Q: The target is a DNA-binding protein from Sulfuracidifex, and the binder is a nanobody; residues are numbered straight along each chain as shown.
Target sequence: MDKIILDTAGFLAGIENAFPRVYTTAEVISEVKDSSSLMNLNMAISSGKVIVFKPKESSVKEALSYASKVKDYSLSKTDISILALALELKPCVVFTDDFSLQNVLKIAEIDYRSVKVNRKINEIREFYYKCESCGKTYSKYIEKCNICGSRVIKTRRNNH
Starting nanobody: QVQLVESGGGSVQAGGSLRLSCAASGSTISDYSTGWFRQAPGKEREGVAALGILGIPTYYANSVKGRFTVSLDNAKNTVYLQMNSLKPEDTALYYCAAVGVDGPNMLRVSLYDYWGQGTQVTVSA

Here is the predicted structure of the unmutated complex.
């Protein structure tokens, strides 16, 4: 599974709940102002759910090089930190709705997803399909098991 | 590149207190996780306490919980280790270290990239 990188909007939308582990930068974390969000984040960091990086200087320089190619001066320090981390952690997927960041990610050939697409991601994470006879599992519905021909049923994942 | 200098070591009787300082230069220390490590003669270096990148998560070895406290002074770019109720088994060379990541297992020696020279703490019975 590709590493999942969240910007600030991703945390405010709760995207980290859809994944066993997510990555972000110190710059993103510093934008979280709400005391209850900081308490939850403290717990998530110490448990290993959220991994926080200070991107290397060389990665920041590389990210700035990509930003200059698009001549988009609206990229914040936080956006640059996310791109820098993505360059370090490839293969990865960045969750962001910031169009300027998405454009630079595309040029750097880094996958990204909109934060607003969280319902479909949650459905995939909560359920899978299992053959009731042989136990073969499937990520999408099929009428009959490819192994034994028995019925495939929708099964709820254990949320650990 | 962050550079780290420890100070505040010395000799103290059991039950006493010391405060160690880790002064950082070349970078803002709050951008890093900072760990305190110690090494007694003939033993491997071990993690004692650590402070996460935001200064919010703190990590302590079981042997020092309730006795030692890490803290950050952003204005002085300095991390402190307050050591109370010191025991002879706390005698060691104490190191400050830094790394640009925060997550689980922050007391592991192998995680850290930048190290100070160490300051000696001696606790007599």
């Amino acid at each position: 599974m590709d590493k999942i990188i969240l910007d600030t909007a991703g945390f405010l939308a709760g995207i980290e709940n859809a994944f066993p582990r997510v990555y972000t930068t110190a710059e993103v974390i510093s934008e979280v102002k709400d005391s209850s969000s900081l308490m939850n984040l403290n717990m998530a960091i110490s448990s290993g759910k959220v991994i926080v990086f200070k991107p290397k200087e060389s990665s920041v320089k590389e990210a700035l090089s990509y930003a200059s190619k698009v001549k988009d001066y609206s990229l914040s320090k936080t956006d640059i930190s996310i791109l820098a981390l993505a360059l370090e952690l490839k293969p990865c997927v960045v969750f962001t709705d910031d169009f300027s960041l998405q454009n630079v990610l595309k040029i750097a050939e880094i996958d990204y997803r909109s934060v607003k697409v969280n319902r479909k991601i949650n459905e995939i994470r909560e359920f899978y399909y299992k053959c009731e006879s042989c136990g073969k599992t499937y990520s999408k519905y099929i009428e009959k098991c490819n192994i034994c021909g028995s019925r495939v049923i929708k099964t709820r994942r254990n949320n650990h | 590149q962050v550079q780290l200098v420890e100070s505040g070591g010395g000799s103290v009787q059991a039950g006493g207190s010391l405060r160690l300082s880790c002064a950082a230069s070349g970078s803002t220390i709050s951008d890093y996780s900072t760990g305190w490590f110690r090494q007694a003669p003939g033993k491997e270096r071990e993690g004692v306490a650590a402070l996460g990148i935001l200064g919010i998560p703190t990590y302590y070895a079981n042997s020092v919980k309730g006795r030692f406290t890490v803290s950050l002074d952003n204005a002085k770019n300095t991390v402190y280790l307050q050591m109370n109720s010191l025991k002879p088994e706390d005698t060691a060379l104490y190191y400050c270290a830094a790394v640009g990541v925060d997550g689980p297992n922050m007391l592991r020696v192998s995680l850290y990239d930048y190290w100070g020279q160490g300051t000696q703490v001696t606790v007599s019975a």
All the structures here are computer models, and every verdict on binding is computed from them and their interfaces, not measured at the bench. The first candidate carries Asp102Trp. Asp102 sits in CDR3, where it lies against the target's Ile45 and pairs backbone to backbone with the target's Val52. What does the edit do?

A: It is predicted to bind much more weakly, so the starting design remains the current lead. Trp102 still touches Ile45 and keeps the backbone bond to Val52. The losses are in CDR2, where Ile56 no longer meets the target's Asn42 and Tyr59 no longer meets Ser46. A likely reason is size: the large ring may fit at position 102 only at its neighbours' expense.

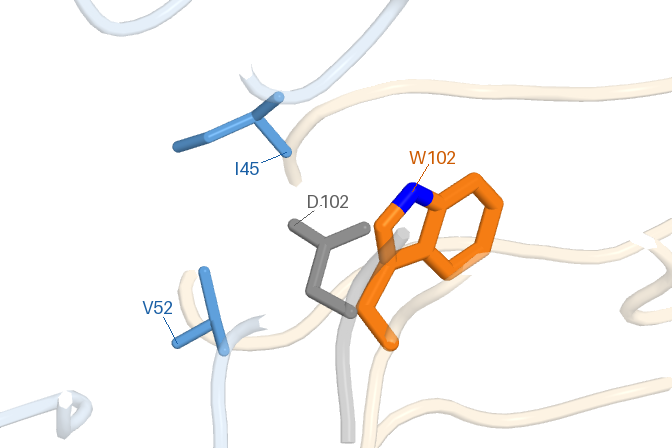
Asp102Trp beside the target's Ile45 and Val52, with the old side chain in gray, the new one in orange and the target's residues in blue. In every panel, a dashed line is a polar contact in that particular model; the text counts only contacts that most of the models share.

Q: Next comes Tyr59Ile, made on the starting design. Tyr59 is in CDR2 and rests on the target's Ser46. How does isoleucine fare there?

A: Affinity is expected to fall sharply, and the lead does not change. The model finds no reliable placement for this candidate, so there are no new contacts to read. Isoleucine lacks tyrosine's aromatic ring and hydroxyl, and losing them may matter beside a serine, though the model cannot show how.

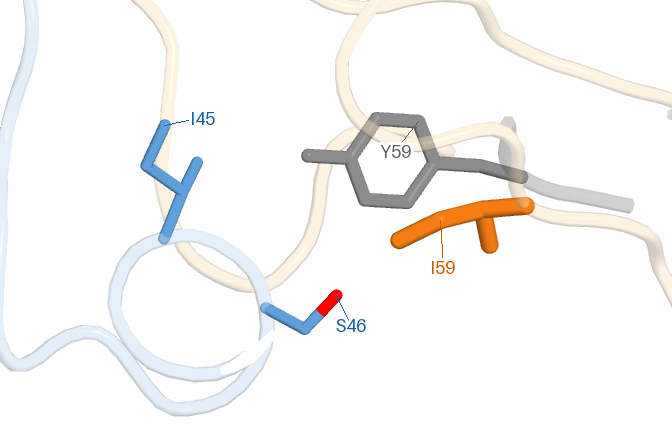
Tyr59Ile near the target's Ile45 and Ser46.

Q: The next candidate has Gly100Asn in CDR3. Glycine has no side chain, and its one listed contact is a backbone-to-backbone hydrogen bond with the target's Lys54. What does asparagine change?

A: This edit is expected to enhance affinity, and the candidate becomes the current lead. The original backbone bond stays, and the asparagine side chain adds a hydrogen bond to the backbone of Lys54. That extra polar contact probably accounts for the gain, even though Ile53 in CDR2 loses its touch on the target's Ala26.

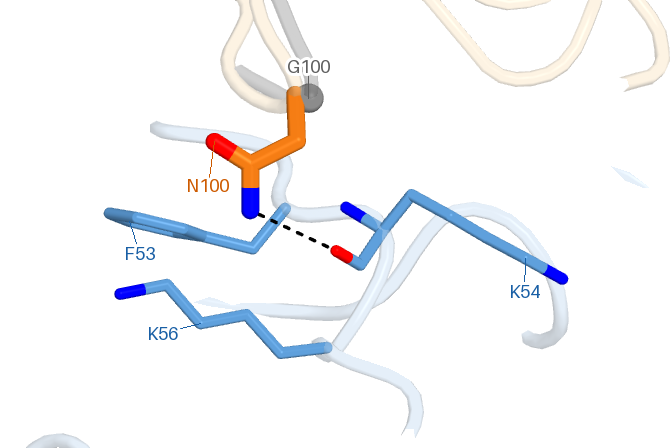
Gly100Asn facing the target's Phe53, Lys54 and Lys56.

Q: With Asn100 in place, Asp102Trp is tried again. Asp102 still touches Ile45 and still shares its backbone bond with Val52. Does the new background alter the result?

A: The candidate is again predicted to bind more weakly, this time by a plain rather than a large margin, and the Asn100 design stays in the lead. Trp102 now reaches Asn42, Ile45 and Val52 and keeps the backbone bond, while the binder's Gln1 gains a hydrogen bond to the target's Glu57. Against that, Ile56 leaves Asn42, Pro57 leaves Ile45 and Pro104 leaves Ile51. As before, the bulk of tryptophan may be displacing its neighbours.

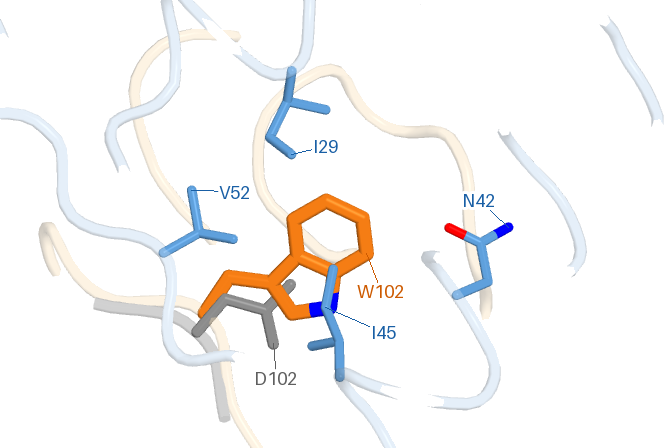
Asp102Trp on the Asn100 design, with the target's Ile29, Asn42, Ile45 and Val52.

Q: Three edits now arrive together: Leu54Asn, Asp102Glu and Pro104Gln. In the current lead, Leu54 of CDR2 covers the target's Ala26, Ile29 and Ser30. In CDR3, Asp102 makes the contacts already described, and Pro104 lies against Gly48 and Ile51. What happens?

A: A large drop in affinity is predicted, and nothing is carried forward. The modelled complex has no dependable arrangement, so none of the three new side chains can be assigned a contact. Because the edits came as a set, the loss cannot be pinned on any one of them.

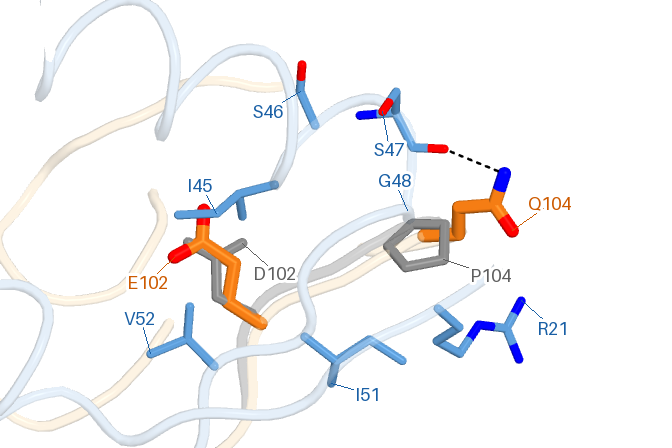
Pro104Gln and Asp102Glu near the target's Arg21, Ile45, Ser46, Ser47, Gly48, Ile51 and Val52.

Q: Ile53Pro is a single edit in CDR2. Ile53 sits against two strand residues of the target, Val52 and Phe53. Can proline replace it?

A: Not according to the prediction, which has the candidate binding far more weakly; the lead is unchanged. No trustworthy pose emerges, so the contacts offer no direct explanation. Proline is smaller than isoleucine and stiffens the backbone, and either property could be at fault.

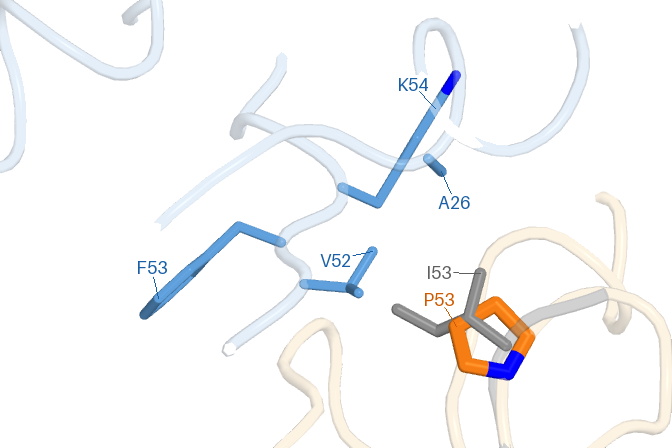
Ile53Pro, laid onto the earlier design's pose, near the target's Ala26, Val52, Phe53 and Lys54.

Q: Another set of three follows: Asp31Leu, Pro57Val and Tyr59Ala. Asp31, in CDR1, touches the target's Lys54 and forms a salt bridge with it. In CDR2, Pro57 meets Asn42 and Ile45, and Tyr59 meets Ser46. What is the outcome?

A: Affinity is expected to be reduced by a wide margin, so the Asn100 design still leads. The model again fails to settle on a pose. Leucine carries no charge and cannot make the salt bridge to Lys54, but with three edits together that loss cannot be called the cause.

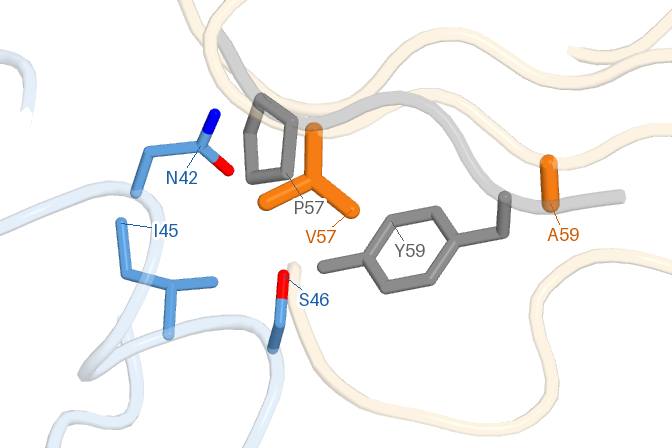
Pro57Val and Tyr59Ala near the target's Asn42, Ile45 and Ser46.

Q: Position 102 returns with Asp102Val. The aspartate being replaced touches Ile45 and holds the backbone bond to Val52. How does valine do?

A: This candidate is predicted to bind more tightly and takes over as the current lead. Val102 touches both Ile45 and Val52 and keeps the backbone bond. Pro57 also picks up Ser46, while Ile56 loses Asn42 and Pro104 loses Ile51. The likely benefit is a small, nonpolar side chain in place of a charged one beside two nonpolar target residues.

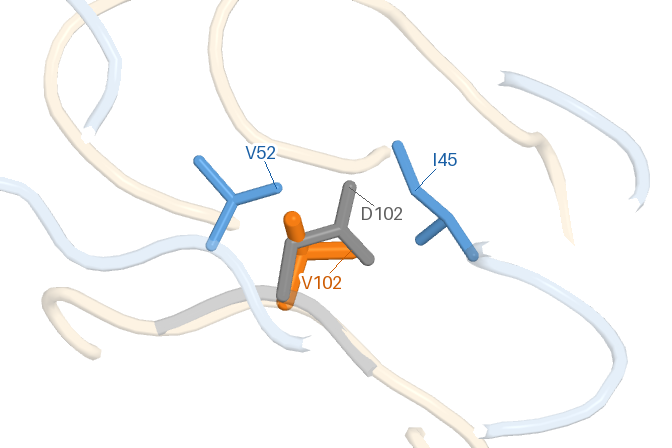
Asp102Val beside the target's Ile45 and Val52.

Q: The next edit is Asn100Trp. Asn100 bonds to Lys54 twice, once through its backbone and once from its side chain to the lysine's backbone. What does tryptophan do in its place?

A: It is expected to cost a great deal of affinity, and the lead keeps Asn100. No pose can be relied on, so the fate of the two bonds is unknown. Tryptophan is much larger and mostly nonpolar, which probably makes it a poor stand-in for a compact polar side chain.

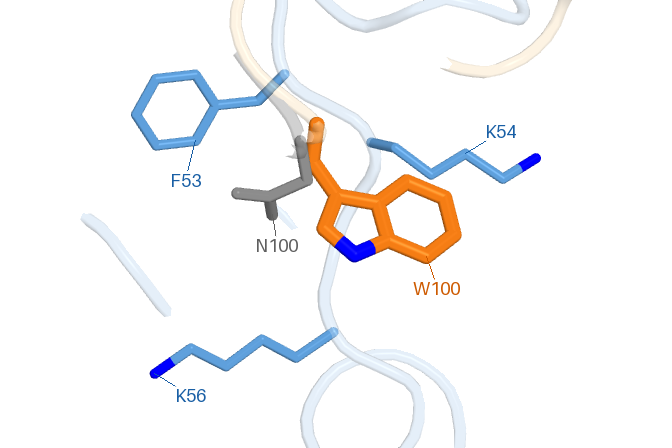
Asn100Trp near the target's Phe53, Lys54 and Lys56.

Q: Val102Ile is a small step, one carbon more on a side chain that already touches Ile45 and Val52. Does the extra carbon matter?

A: Surprisingly, yes: the candidate is predicted to bind far more weakly, and Val102 stays. Ile102 makes the same listed contacts as valine, backbone bond included. What disappears is next door, where Pro57 no longer touches Asn42 or Ser46. The added size may be enough to disturb that neighbour, but the contacts at position 102 itself do not explain so large a drop.

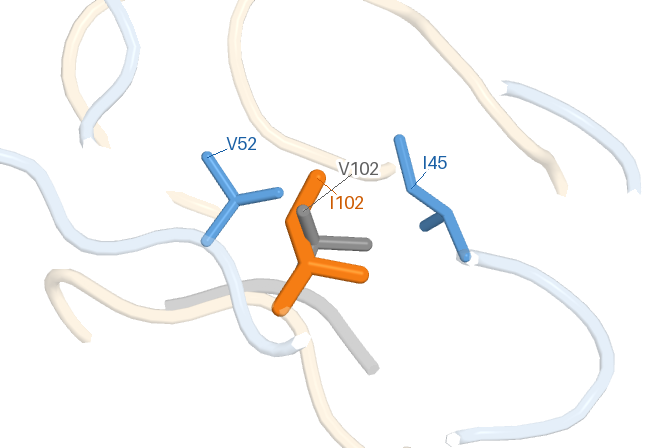
Val102Ile beside the target's Ile45 and Val52.

Q: Now Ile56Leu, Pro57Val and Pro104Gly come together. Ile56 has only a marginal contact with the target's Ile29. Pro57 meets Asn42, Ile45 and Ser46, and Pro104 rests on Gly48. What does the set achieve?

A: Tighter binding is predicted, and all three edits are carried into a new current lead. Leu56 settles on Ile29, and its backbone hydrogen-bonds to Asn42. Val57 keeps Asn42 and Ile45 but not Ser46, and Gly104 forms a backbone-to-backbone bond with Ile45. Leu54 loses Ile29 and Ser30. The new backbone bonds may be what helps, but the gain belongs to the set, not to any one edit.

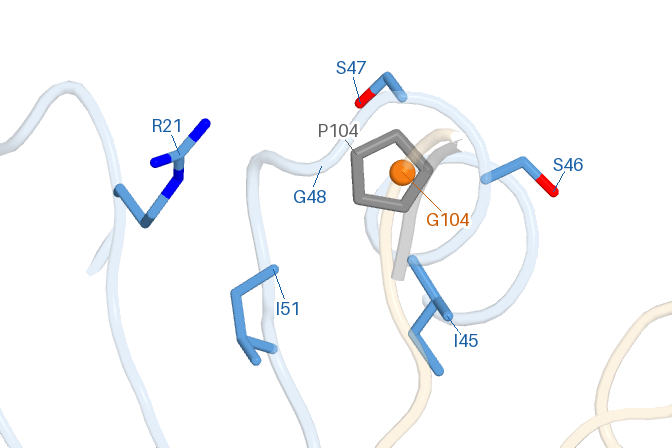
Pro104Gly near the target's Arg21, Ile45, Ser46, Ser47, Gly48 and Ile51.

Q: In this lead, Leu54 touches only Ala26. What follows from Leu54Gln?

A: Essentially no change in affinity is expected, so the lead stands. Gln54 gives up Ala26 and hydrogen-bonds to Ser30 instead, and Tyr59 regains Ser46. One modest contact seems to have been traded for another of similar worth.

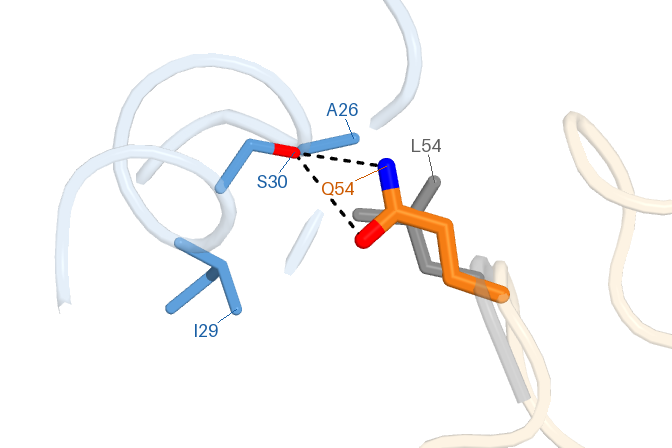
Leu54Gln near the target's Ala26, Ile29 and Ser30.

Q: Ile53Trp comes next. Ile53 now lies against the target's Phe53. Would a large aromatic side chain serve there?

A: The prediction is a steep loss of affinity, and Ile53 is retained. The model gives no believable pose, so any new contacts are unknown. Tryptophan may simply be too big for the space isoleucine fills.

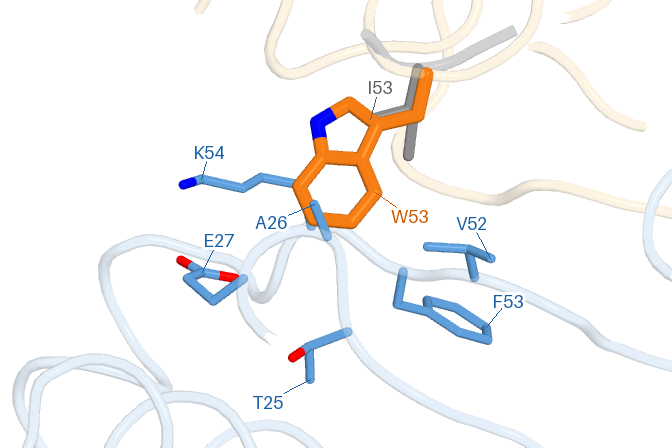
Ile53Trp, laid onto the earlier design's pose, near the target's Thr25, Ala26, Glu27, Val52, Phe53 and Lys54.

Q: Leu54 is tested again with Leu54Tyr, the leucine's contact still being Ala26. Does an aromatic ring help here?

A: It is predicted to bind about as well as the current lead, which therefore stays. Tyr54 keeps the contact with Ala26, but the salt bridge between the binder's Asp31 and Lys54 is gone from the model. Why that loss leaves the prediction level is not clear from the contacts.

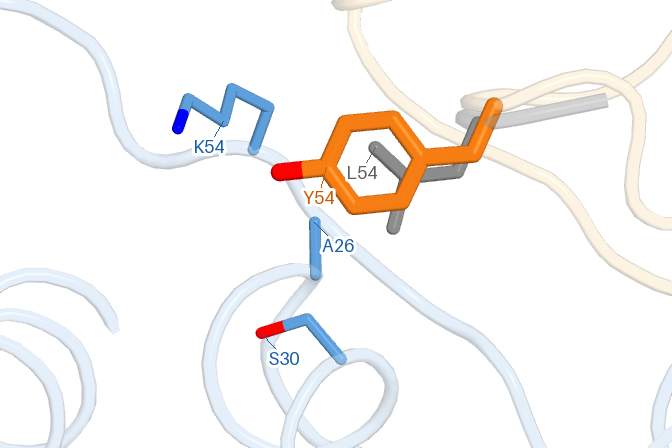
Leu54Tyr near the target's Ala26, Ser30 and Lys54.

Q: And Leu54Pro, at the same position and replacing the same contact with Ala26?

A: Here a severe weakening is predicted, and the edit is dropped. Pro54 holds no lasting contact with the target. Leu56 also loses both Ile29 and its backbone bond to Asn42, and Val57 loses Ile45. Proline's rigidity probably disturbs the CDR2 loop, since the damage extends beyond position 54.

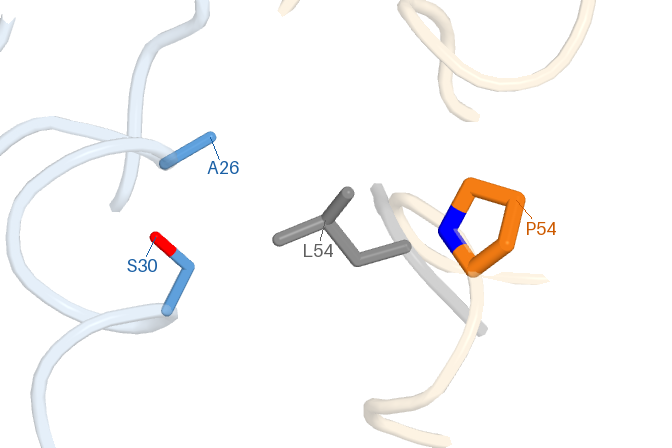
Leu54Pro near the target's Ala26 and Ser30.

Q: The next candidate combines Asp31Ala, Leu54Asn and Val57Phe. Asp31 touches Lys54 and forms the salt bridge, Leu54 touches Ala26, and Val57 touches Asn42 and Ile45. How do they fare together?

A: Much weaker binding is predicted, and the lead holds. Ala31 still touches Lys54 but, being uncharged, has no salt bridge. Asn54 only grazes Ala26 and Ser30, while Phe57 keeps both of valine's contacts. Leu56 again loses Ile29 and its bond to Asn42. The share of each edit in the loss cannot be separated.

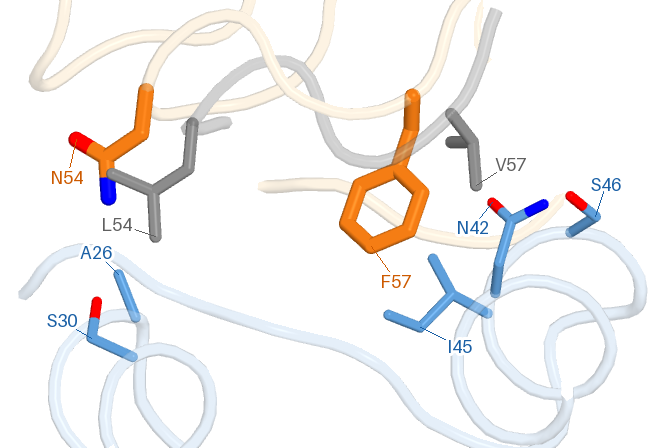
Val57Phe and Leu54Asn near the target's Ala26, Ser30, Asn42, Ile45 and Ser46.

Q: Then there is Val102Gln. Val102 touches Ile45 and Val52 and holds the backbone bond to Val52. Can a polar side chain take over?

A: Affinity is expected to drop heavily, so valine remains. Gln102 keeps Ile45 and the backbone bond but loses its side-chain contact with Val52. Leu54 gains Ile29 and Ser30, and Ile53 gains Val52, yet Leu56 loses Ile29 and its bond to Asn42, and Val57 loses Ile45. A polar side chain probably suits this nonpolar spot poorly.

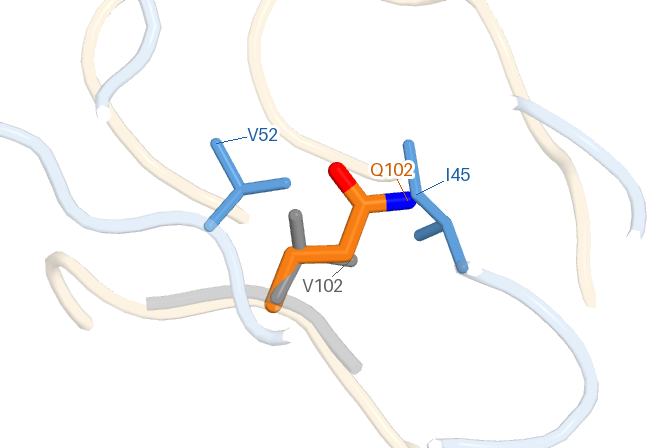
Val102Gln beside the target's Ile45 and Val52.

Q: Which design finishes as the best?

A: It is the lead carrying Ile56Leu, Pro57Val, Gly100Asn, Asp102Val and Pro104Gly, and it is predicted to bind far more tightly than the starting nanobody.
Final nanobody: QVQLVESGGGSVQAGGSLRLSCAASGSTISDYSTGWFRQAPGKEREGVAALGILGLVTYYANSVKGRFTVSLDNAKNTVYLQMNSLKPEDTALYYCAAVNVVGGNMLRVSLYDYWGQGTQVTVSA

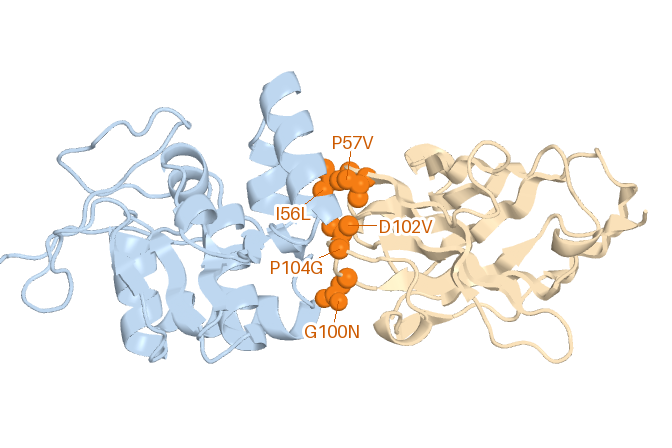
The whole final complex, with the target in pale blue, the binder in pale orange and the side chains that differ from the start as orange spheres.

Q: What, then, does this target want from a binder?

A: The predictions favor a CDR3 that runs along the target's strand and the loop after it, bonding through its backbone to Val52 and Lys54. Position 100 favors a compact polar side chain: asparagine improves on glycine, and tryptophan fails. Position 102 favors valine, small and nonpolar. Aspartate, glutamine, tryptophan and even isoleucine all do worse there, so greasiness alone is not enough.

In CDR2, position 53 is best left as isoleucine against the strand, since proline and tryptophan both fail. Position 54 is tolerant: leucine, glutamine and tyrosine come out level, but proline should be avoided. Tyr59 is worth keeping, as isoleucine in its place is costly.

Other lessons are less certain. Leu56, Val57 and Gly104 work as a set beside Ile29, Asn42 and Ile45, but their separate worth is untested. An acidic residue at position 31 makes sense opposite Lys54, yet it was replaced only alongside other edits, and the tyrosine at position 54 held level without the salt bridge. Above all, the predictions warn against bulk at positions 53, 100 and 102, and against proline at 53 and 54.